Side-chain swaps in a nanobody against an archaeal helix-turn-helix regulator

The target, a helix-turn-helix transcriptional regulator from Archaea: MRTVRETQPLDNALMIIGKKFDLQIIDSINKNGDKARFNQIKKDIPSINPRILSMRLKELERNKVIEKHLILGTPVKTEYSLTKKATPLIDIIDKLKNWGKMIG

The starting binder, a 117-residue nanobody: EVQLVESGGGLVQPGGSLRLSCAASGGTISYDVIGWFRQAPGKEREFVAAILVTRGETAYADSVKGRFTISADNSKNTAYLQMNSLKPEDTAVYYCAKIENGKPKDWGQGTLVTVSS

The site spans a helical face of the target, bearing Phe38, Lys58, Glu61 and Arg62, and a stretch of strand and loop from Glu67 to Thr78. In the starting binder, CDR1 places Tyr31 against target Glu61 and Arg62, CDR2 lies along the strand around target His69, and CDR3 reaches target Phe38 and Lys58. Residues are numbered sequentially along each chain, not by an antibody scheme.

All structures and outcomes here are computed predictions, and none has been checked by experiment. Each round changes the current lead, the best design so far, and is judged against it.

Round 1. The thing to know about L52F with E100F is that the pair is predicted to weaken the interaction greatly. In the starting binder, Leu52 of CDR2 rests on target Lys68 and His69, and Glu100 of CDR3 forms a salt bridge with target Lys58. The variant has no reliable pose, so neither added ring can be singled out. The starting design remains the current lead.

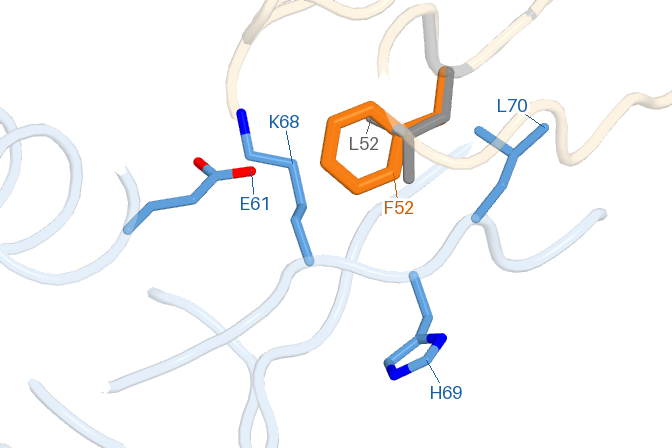
L52F, overlaid on the earlier design's pose near target Glu61, Lys68, His69 and Leu70, with the old side chain gray, the new one orange and target residues blue. The close-ups each come from a single predicted structure, whose polar contacts are dashed; the text goes by what most predictions agree on, which may be fewer bonds.

Round 2. Adding D32E and G102E should make binding tighter. In CDR1, Asp32 has no lasting contact, whereas the longer Glu32 forms a salt bridge with target Lys58. In CDR3, Gly102 only grazes the target, whereas Glu102 pairs with target Arg37, leans on Lys77 and hydrogen-bonds to the Thr78 backbone. Binder Glu100 also gains a hydrogen bond to target Ser54. Acids plausibly suit these basic neighbours, and both swaps are carried forward.

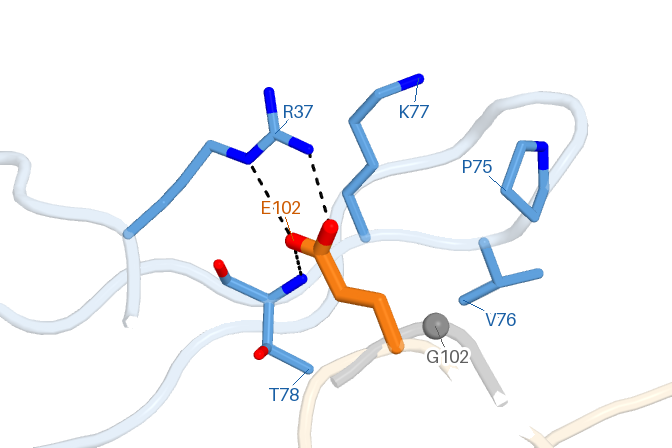
G102E beside target Arg37, Pro75, Val76, Lys77 and Thr78.

Round 3. In the E32S variant, predicted recognition of the target is poorer than in the current lead. The short, neutral serine loses the salt bridge to target Lys58, and binder Glu100 loses its bond to target Ser54. Since aspartate also made no lasting contact here, the position seems to need both charge and reach. Glu32 stays.

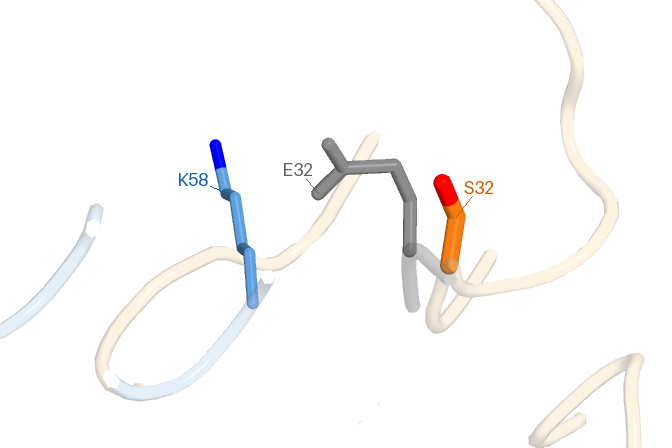
E32S beside target Lys58.

Round 4. L52D with T54V is predicted to weaken the interaction severely. Binder Leu52 lies against target Lys68 and His69, while Thr54 merely brushes target Glu61. Putting a charge in place of a packed hydrophobic side chain may be costly, but the variant yields no dependable pose in which to check this. Both swaps are dropped.

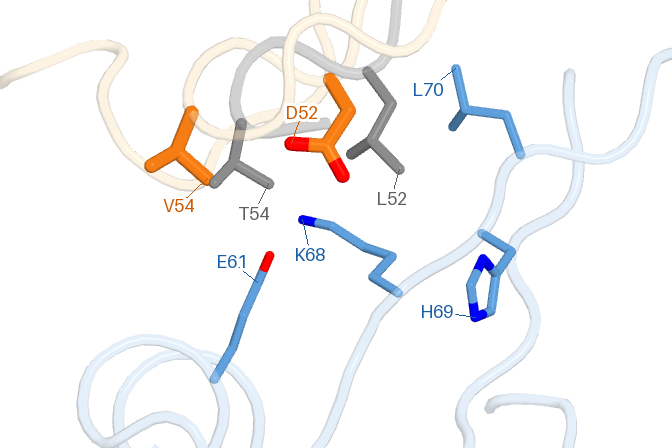
L52D and T54V near target Glu61, Lys68, His69 and Leu70.

Round 5. Adding E100Y and K105Y should make binding weaker. Binder Tyr100 keeps a hydrogen bond to target Ser54, packs against it and bonds to the Pro50 backbone, but gives up the salt bridge to Lys58. Binder Glu102 also loses its bond to the target Thr78 backbone. Position 105 makes no steady contact before or after, though an indirect effect is possible. Neither swap is kept.

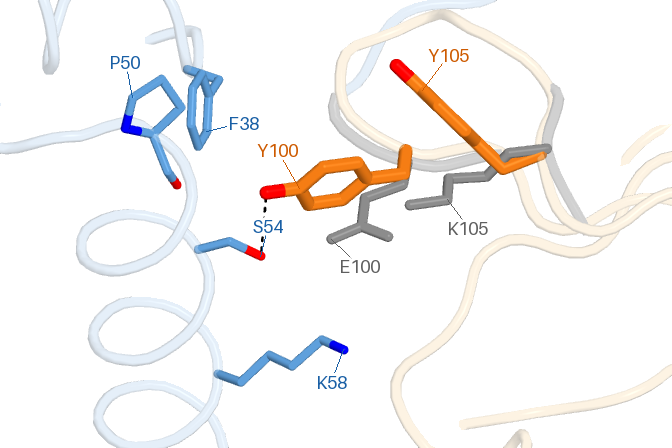
E100Y and K105Y, shown with target Phe38, Pro50, Ser54 and Lys58.

Round 6. In the variant with T54S and R55N, predicted recognition improves. Binder Ser54 hydrogen-bonds to target Glu61, which threonine hardly touched. Binder Asn55 gives up arginine's salt bridge to target Glu67 and its contacts with His69, bonding instead to the Lys68 backbone. Smaller polar side chains may let CDR2 sit more snugly, although the credit cannot be divided. Both join the current lead.

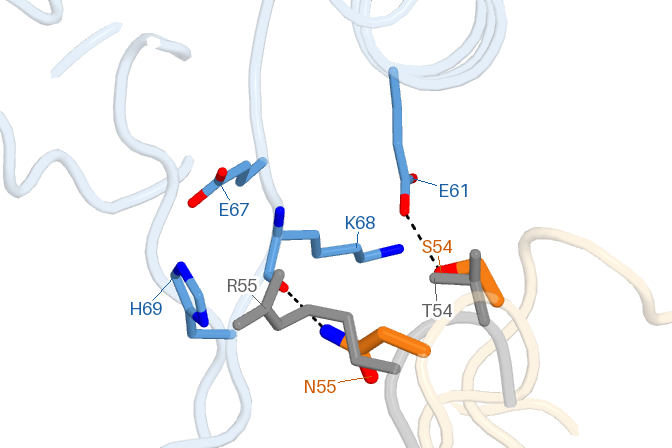
T54S and R55N near target Glu61, Glu67, Lys68 and His69.

Round 7. The thing to know about A50D with E102D is that the modelled interaction becomes much weaker. Binder Ala50 sits at the fringe of target Leu70, while Glu102 reaches target Arg37, Lys77 and Thr78. A new charge beside leucine could hurt, as could a shorter acid at 102, but without a trustworthy pose the cause stays open. The current lead is unchanged.

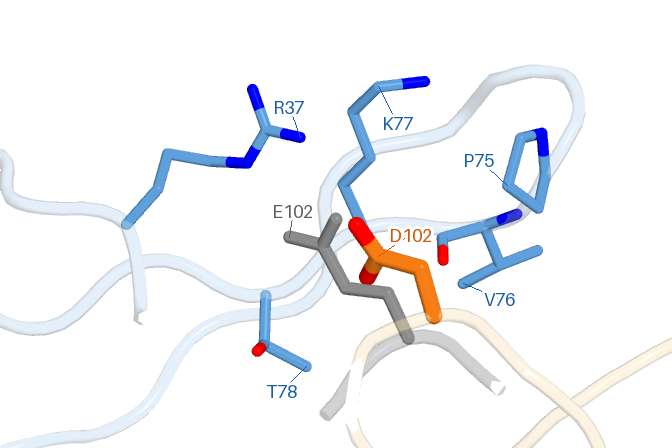
E102D, overlaid on the earlier design's pose beside target Arg37, Lys77 and Thr78.

Round 8. Adding V33L should make binding little different. In CDR1, Leu33 keeps valine's packing on target Leu70 and extends to Thr78. Binder Tyr31 picks up target Lys58, and binder Glu102 bonds to target Asn39. These extra contacts bring no clear benefit, which suggests that either aliphatic side chain covers Leu70 adequately. Val33 is retained.

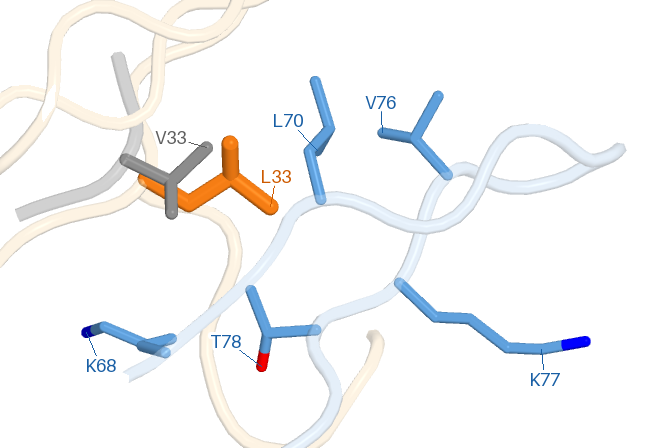
L33 in place of valine (V33L), beside target Leu70 and Thr78.

Round 9. With L52F alone, predicted recognition is far poorer than in the current lead. Binder Leu52 by now packs against target Lys68, His69 and Leu70. Phenylalanine loses His69 and touches Glu61 instead, while binder Tyr31 loses its own packing on Glu61. The ring appears to crowd its neighbour, so hydrophobicity alone does not seem enough here. Leucine stays.

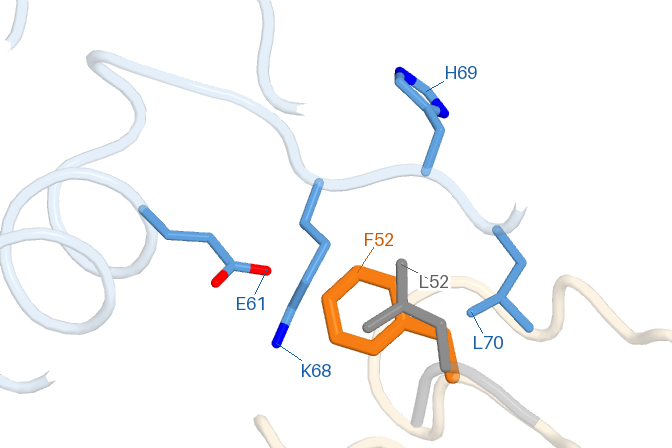
L52F among target Glu61, Lys68, His69 and Leu70.

Round 10. I51T with S54Y is predicted to weaken the interaction. Binder position 51 only skims target Leu70 either way, but Tyr54 loses serine's bond to target Glu61 and finds no stable replacement. Binder Leu52 also leaves target His69, and Asn55 loses the Lys68 backbone. Tyrosine's bulk may displace the loop, though I51T could contribute. Both are discarded.

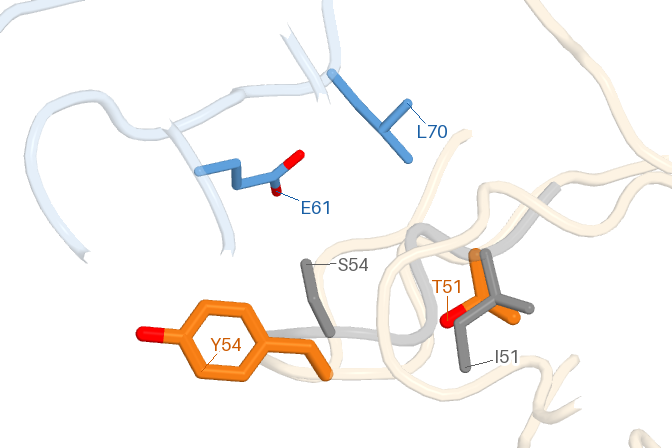
I51T and S54Y near target Glu61 and Leu70.

Round 11. Adding E57L should make binding weaker. Binder Glu57, in CDR2, packs on and hydrogen-bonds to target His69 and also bonds to the Leu70 backbone. Leucine cannot form those bonds and scarcely meets the strand. Binder Leu52 loses His69 and Asn55 loses the Lys68 backbone, suggesting that the acid helps hold the whole loop in place. Glu57 remains.

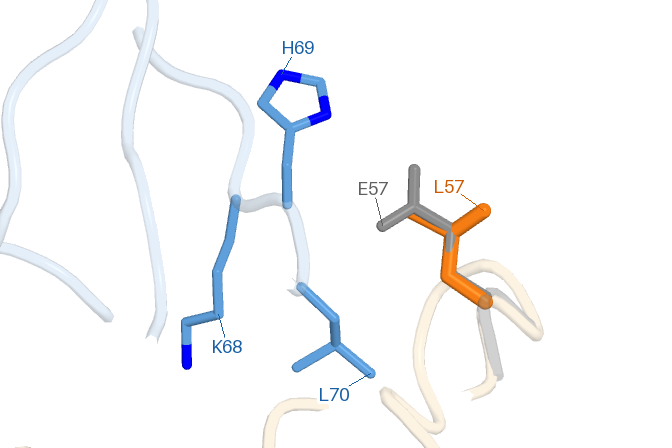
E57L beside target Lys68, His69 and Leu70.

Round 12. In the N55Y variant, predicted recognition is much poorer. Binder Asn55 bonds to the target Lys68 backbone, whereas tyrosine only brushes Glu61, Glu67 and Lys68. The bonds from binder Ser54 to target Glu61 and from binder Glu57 to target His69 vanish too. A compact amide probably fits this strand edge better than a ring, and Asn55 is kept.

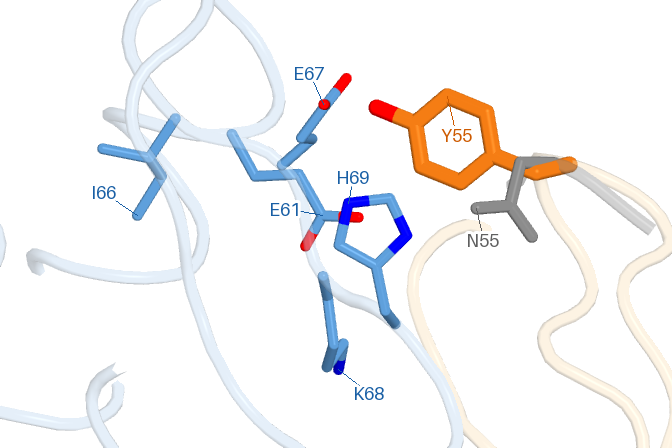
N55Y near target Glu61, Glu67, Lys68 and His69.

Round 13. The thing to know about E100D is that it leaves the predicted interaction about the same. Binder Asp100 preserves both the hydrogen bond to target Ser54 and the salt bridge to Lys58. Side-chain length seems less critical here than at binder position 32. With nothing gained, the current lead keeps Glu100.

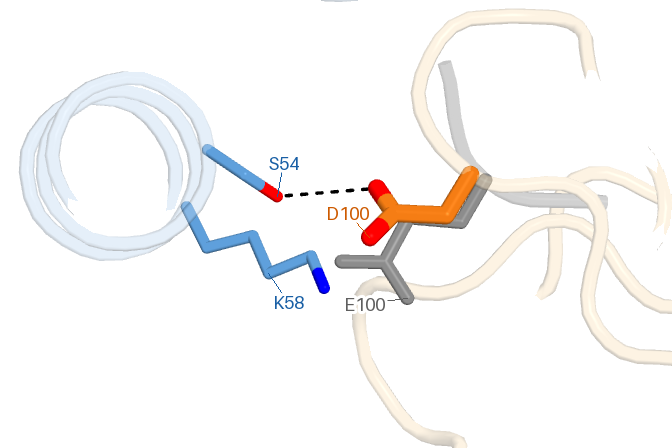
E100D beside target Ser54 and Lys58.

Round 14. Adding E32R should make binding far weaker. The swap replaces the binder's acidic partner for target Lys58 with a positive charge, and no convincing pose emerges. Repulsion is a likely reason, especially as binder Lys98 already lies close to Lys58. It would also explain why reversing the charge appears costlier than removing it with serine. The swap is rejected.

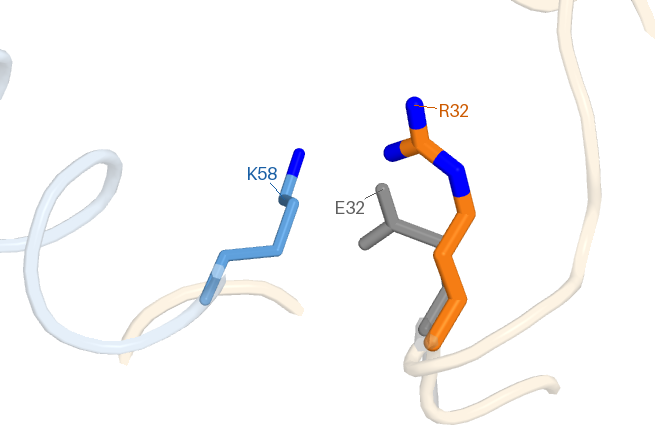
E32R near target Lys58.

Round 15. In the variant with L52N and S54V, predicted recognition falls below that of the current lead. Binder Asn52 bonds to the target Lys68 backbone and still touches Leu70, but no longer packs on Lys68 or His69. Binder Val54 touches target Glu61 but has no hydroxyl to bond with it. Binder Tyr31 loses its Glu61 packing and Glu57 its His69 bond. The new contacts seem not to repay these losses, and neither swap survives.

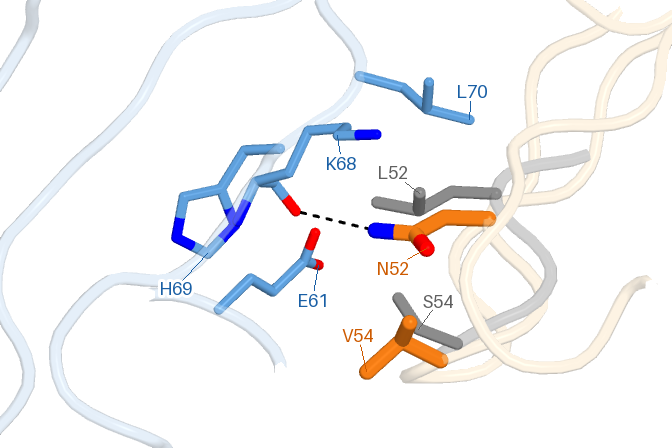
L52N and S54V among target Glu61, Lys68, His69 and Leu70.

Round 16. L52Y is predicted to weaken the interaction. Like phenylalanine, binder Tyr52 packs on target Glu61, Lys68 and Leu70 and loses His69. It hydrogen-bonds to Glu61, but binder Ser54 loses its bond to that same residue. The hydroxyl may explain why this ring costs less than phenylalanine, yet Leu52 still fares better and stays.

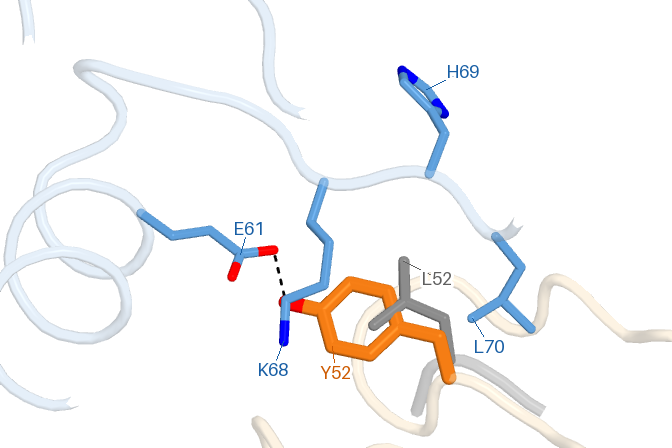
L52Y among target Glu61, Lys68, His69 and Leu70.

Round 17. Adding L52I and E57D should leave binding roughly unchanged. Binder Ile52 covers target Lys68, His69 and Leu70 as leucine does. Asp57 lets go of target His69 but keeps the Leu70 backbone bond, perhaps the more important one. Binder Phe47 gains target Leu72, while binder Val33 loses Leu70 and Glu100 loses its Lys58 salt bridge. The conservative pair is tolerated but not adopted.

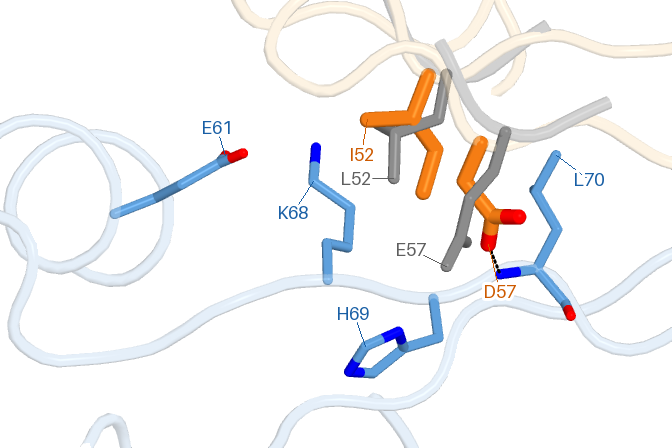
L52I and E57D near target Glu61, Lys68, His69 and Leu70.

Round 18. In the N101G variant, predicted recognition improves on the current lead. Binder Asn101, in CDR3, packs on target Phe38, whereas glycine makes a backbone-to-backbone hydrogen bond with target Thr78. Binder Glu100 takes over the Phe38 packing, and Tyr31 gains target Lys58. The salt bridges from Glu100 to target Lys58 and from Glu102 to target Arg37 both disappear. Glycine's flexibility may let the loop settle into a fit worth more than those charge pairs. The swap is carried forward.

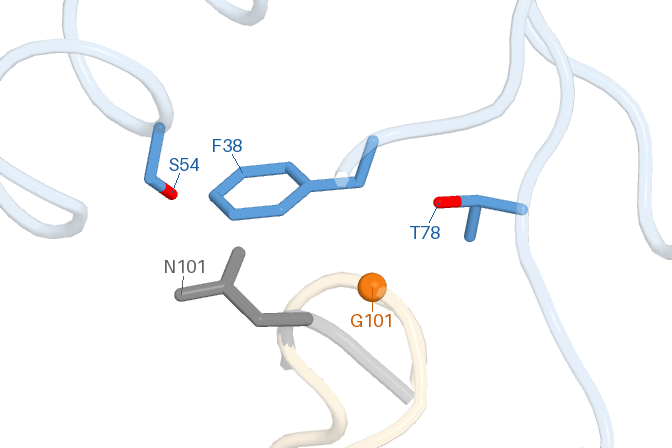
N101G near target Phe38, Ser54 and Thr78.

Round 19. The thing to know about S54G is that it is predicted to weaken the interaction sharply. Without its hydroxyl, binder position 54 loses the bond to target Glu61. Binder Tyr31 also loses target Lys58, and Glu57 loses its bond to target His69. Smallness alone is apparently insufficient, and glycine here may loosen a loop that serine steadies. Ser54 stays.

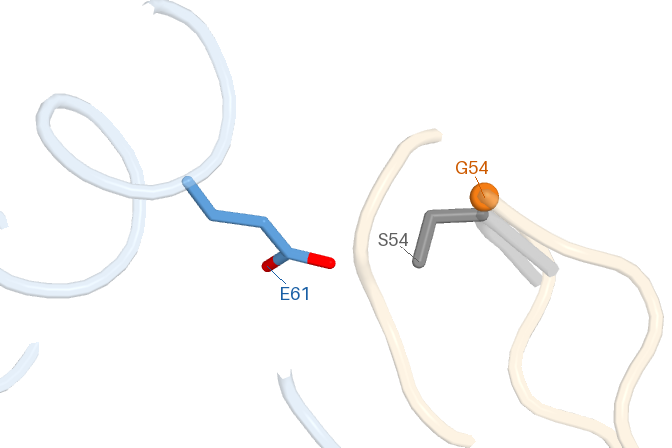
S54G beside target Glu61.

The best design overall comes from round 18 and carries D32E, T54S, R55N, N101G and G102E. It is predicted to bind far better than the starting nanobody, although its modelled interface is only moderately certain.

Its sequence: EVQLVESGGGLVQPGGSLRLSCAASGGTISYEVIGWFRQAPGKEREFVAAILVSNGETAYADSVKGRFTISADNSKNTAYLQMNSLKPEDTAVYYCAKIEGEKPKDWGQGTLVTVSS

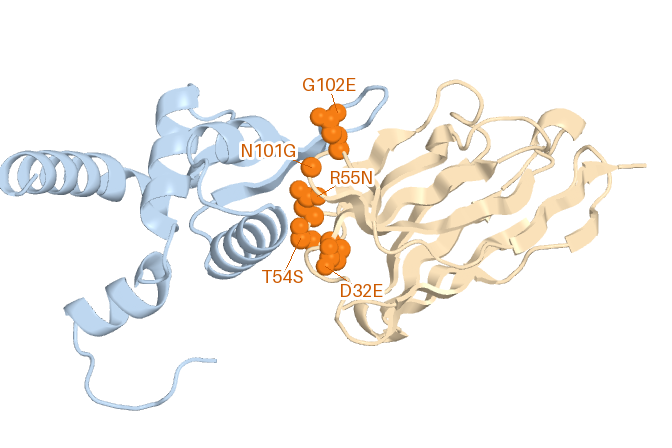
The final complex, with the target pale blue, the binder pale orange and side chains that differ from the start as orange spheres.

On the target's helical face, the predictions favor glutamate at binder position 32, long enough to pair with Lys58. Beside it, binder Tyr31 covers target Lys58, Glu61 and Arg62 and bonds through backbone to Lys68, though it was never varied.

Along the target's strand, they favor a close-fitting CDR2: leucine or perhaps isoleucine at 52, serine at 54 for target Glu61, asparagine at 55 for the Lys68 backbone, and an acid at 57 for the Leu70 backbone. Valine or leucine at binder position 33 covers target Leu70.

In CDR3, they favor glycine at 101, whose backbone meets target Thr78, flanked by acids. These end up contributing without salt bridges: Glu100 packs on target Phe38, Pro50 and Ser54, while Glu102 bonds to Asn39 and packs on Pro75 and Lys77.

The predictions argue against a positive or short neutral side chain at binder position 32, rings at 52 or 55, glycine at 54 and leucine at 57. Rings at 54 and 100 and aspartate at 50, 52 or 102 are also suspect, but were tried only alongside other swaps. Above all, the models favor side chains that fit without disturbing their neighbours' contacts.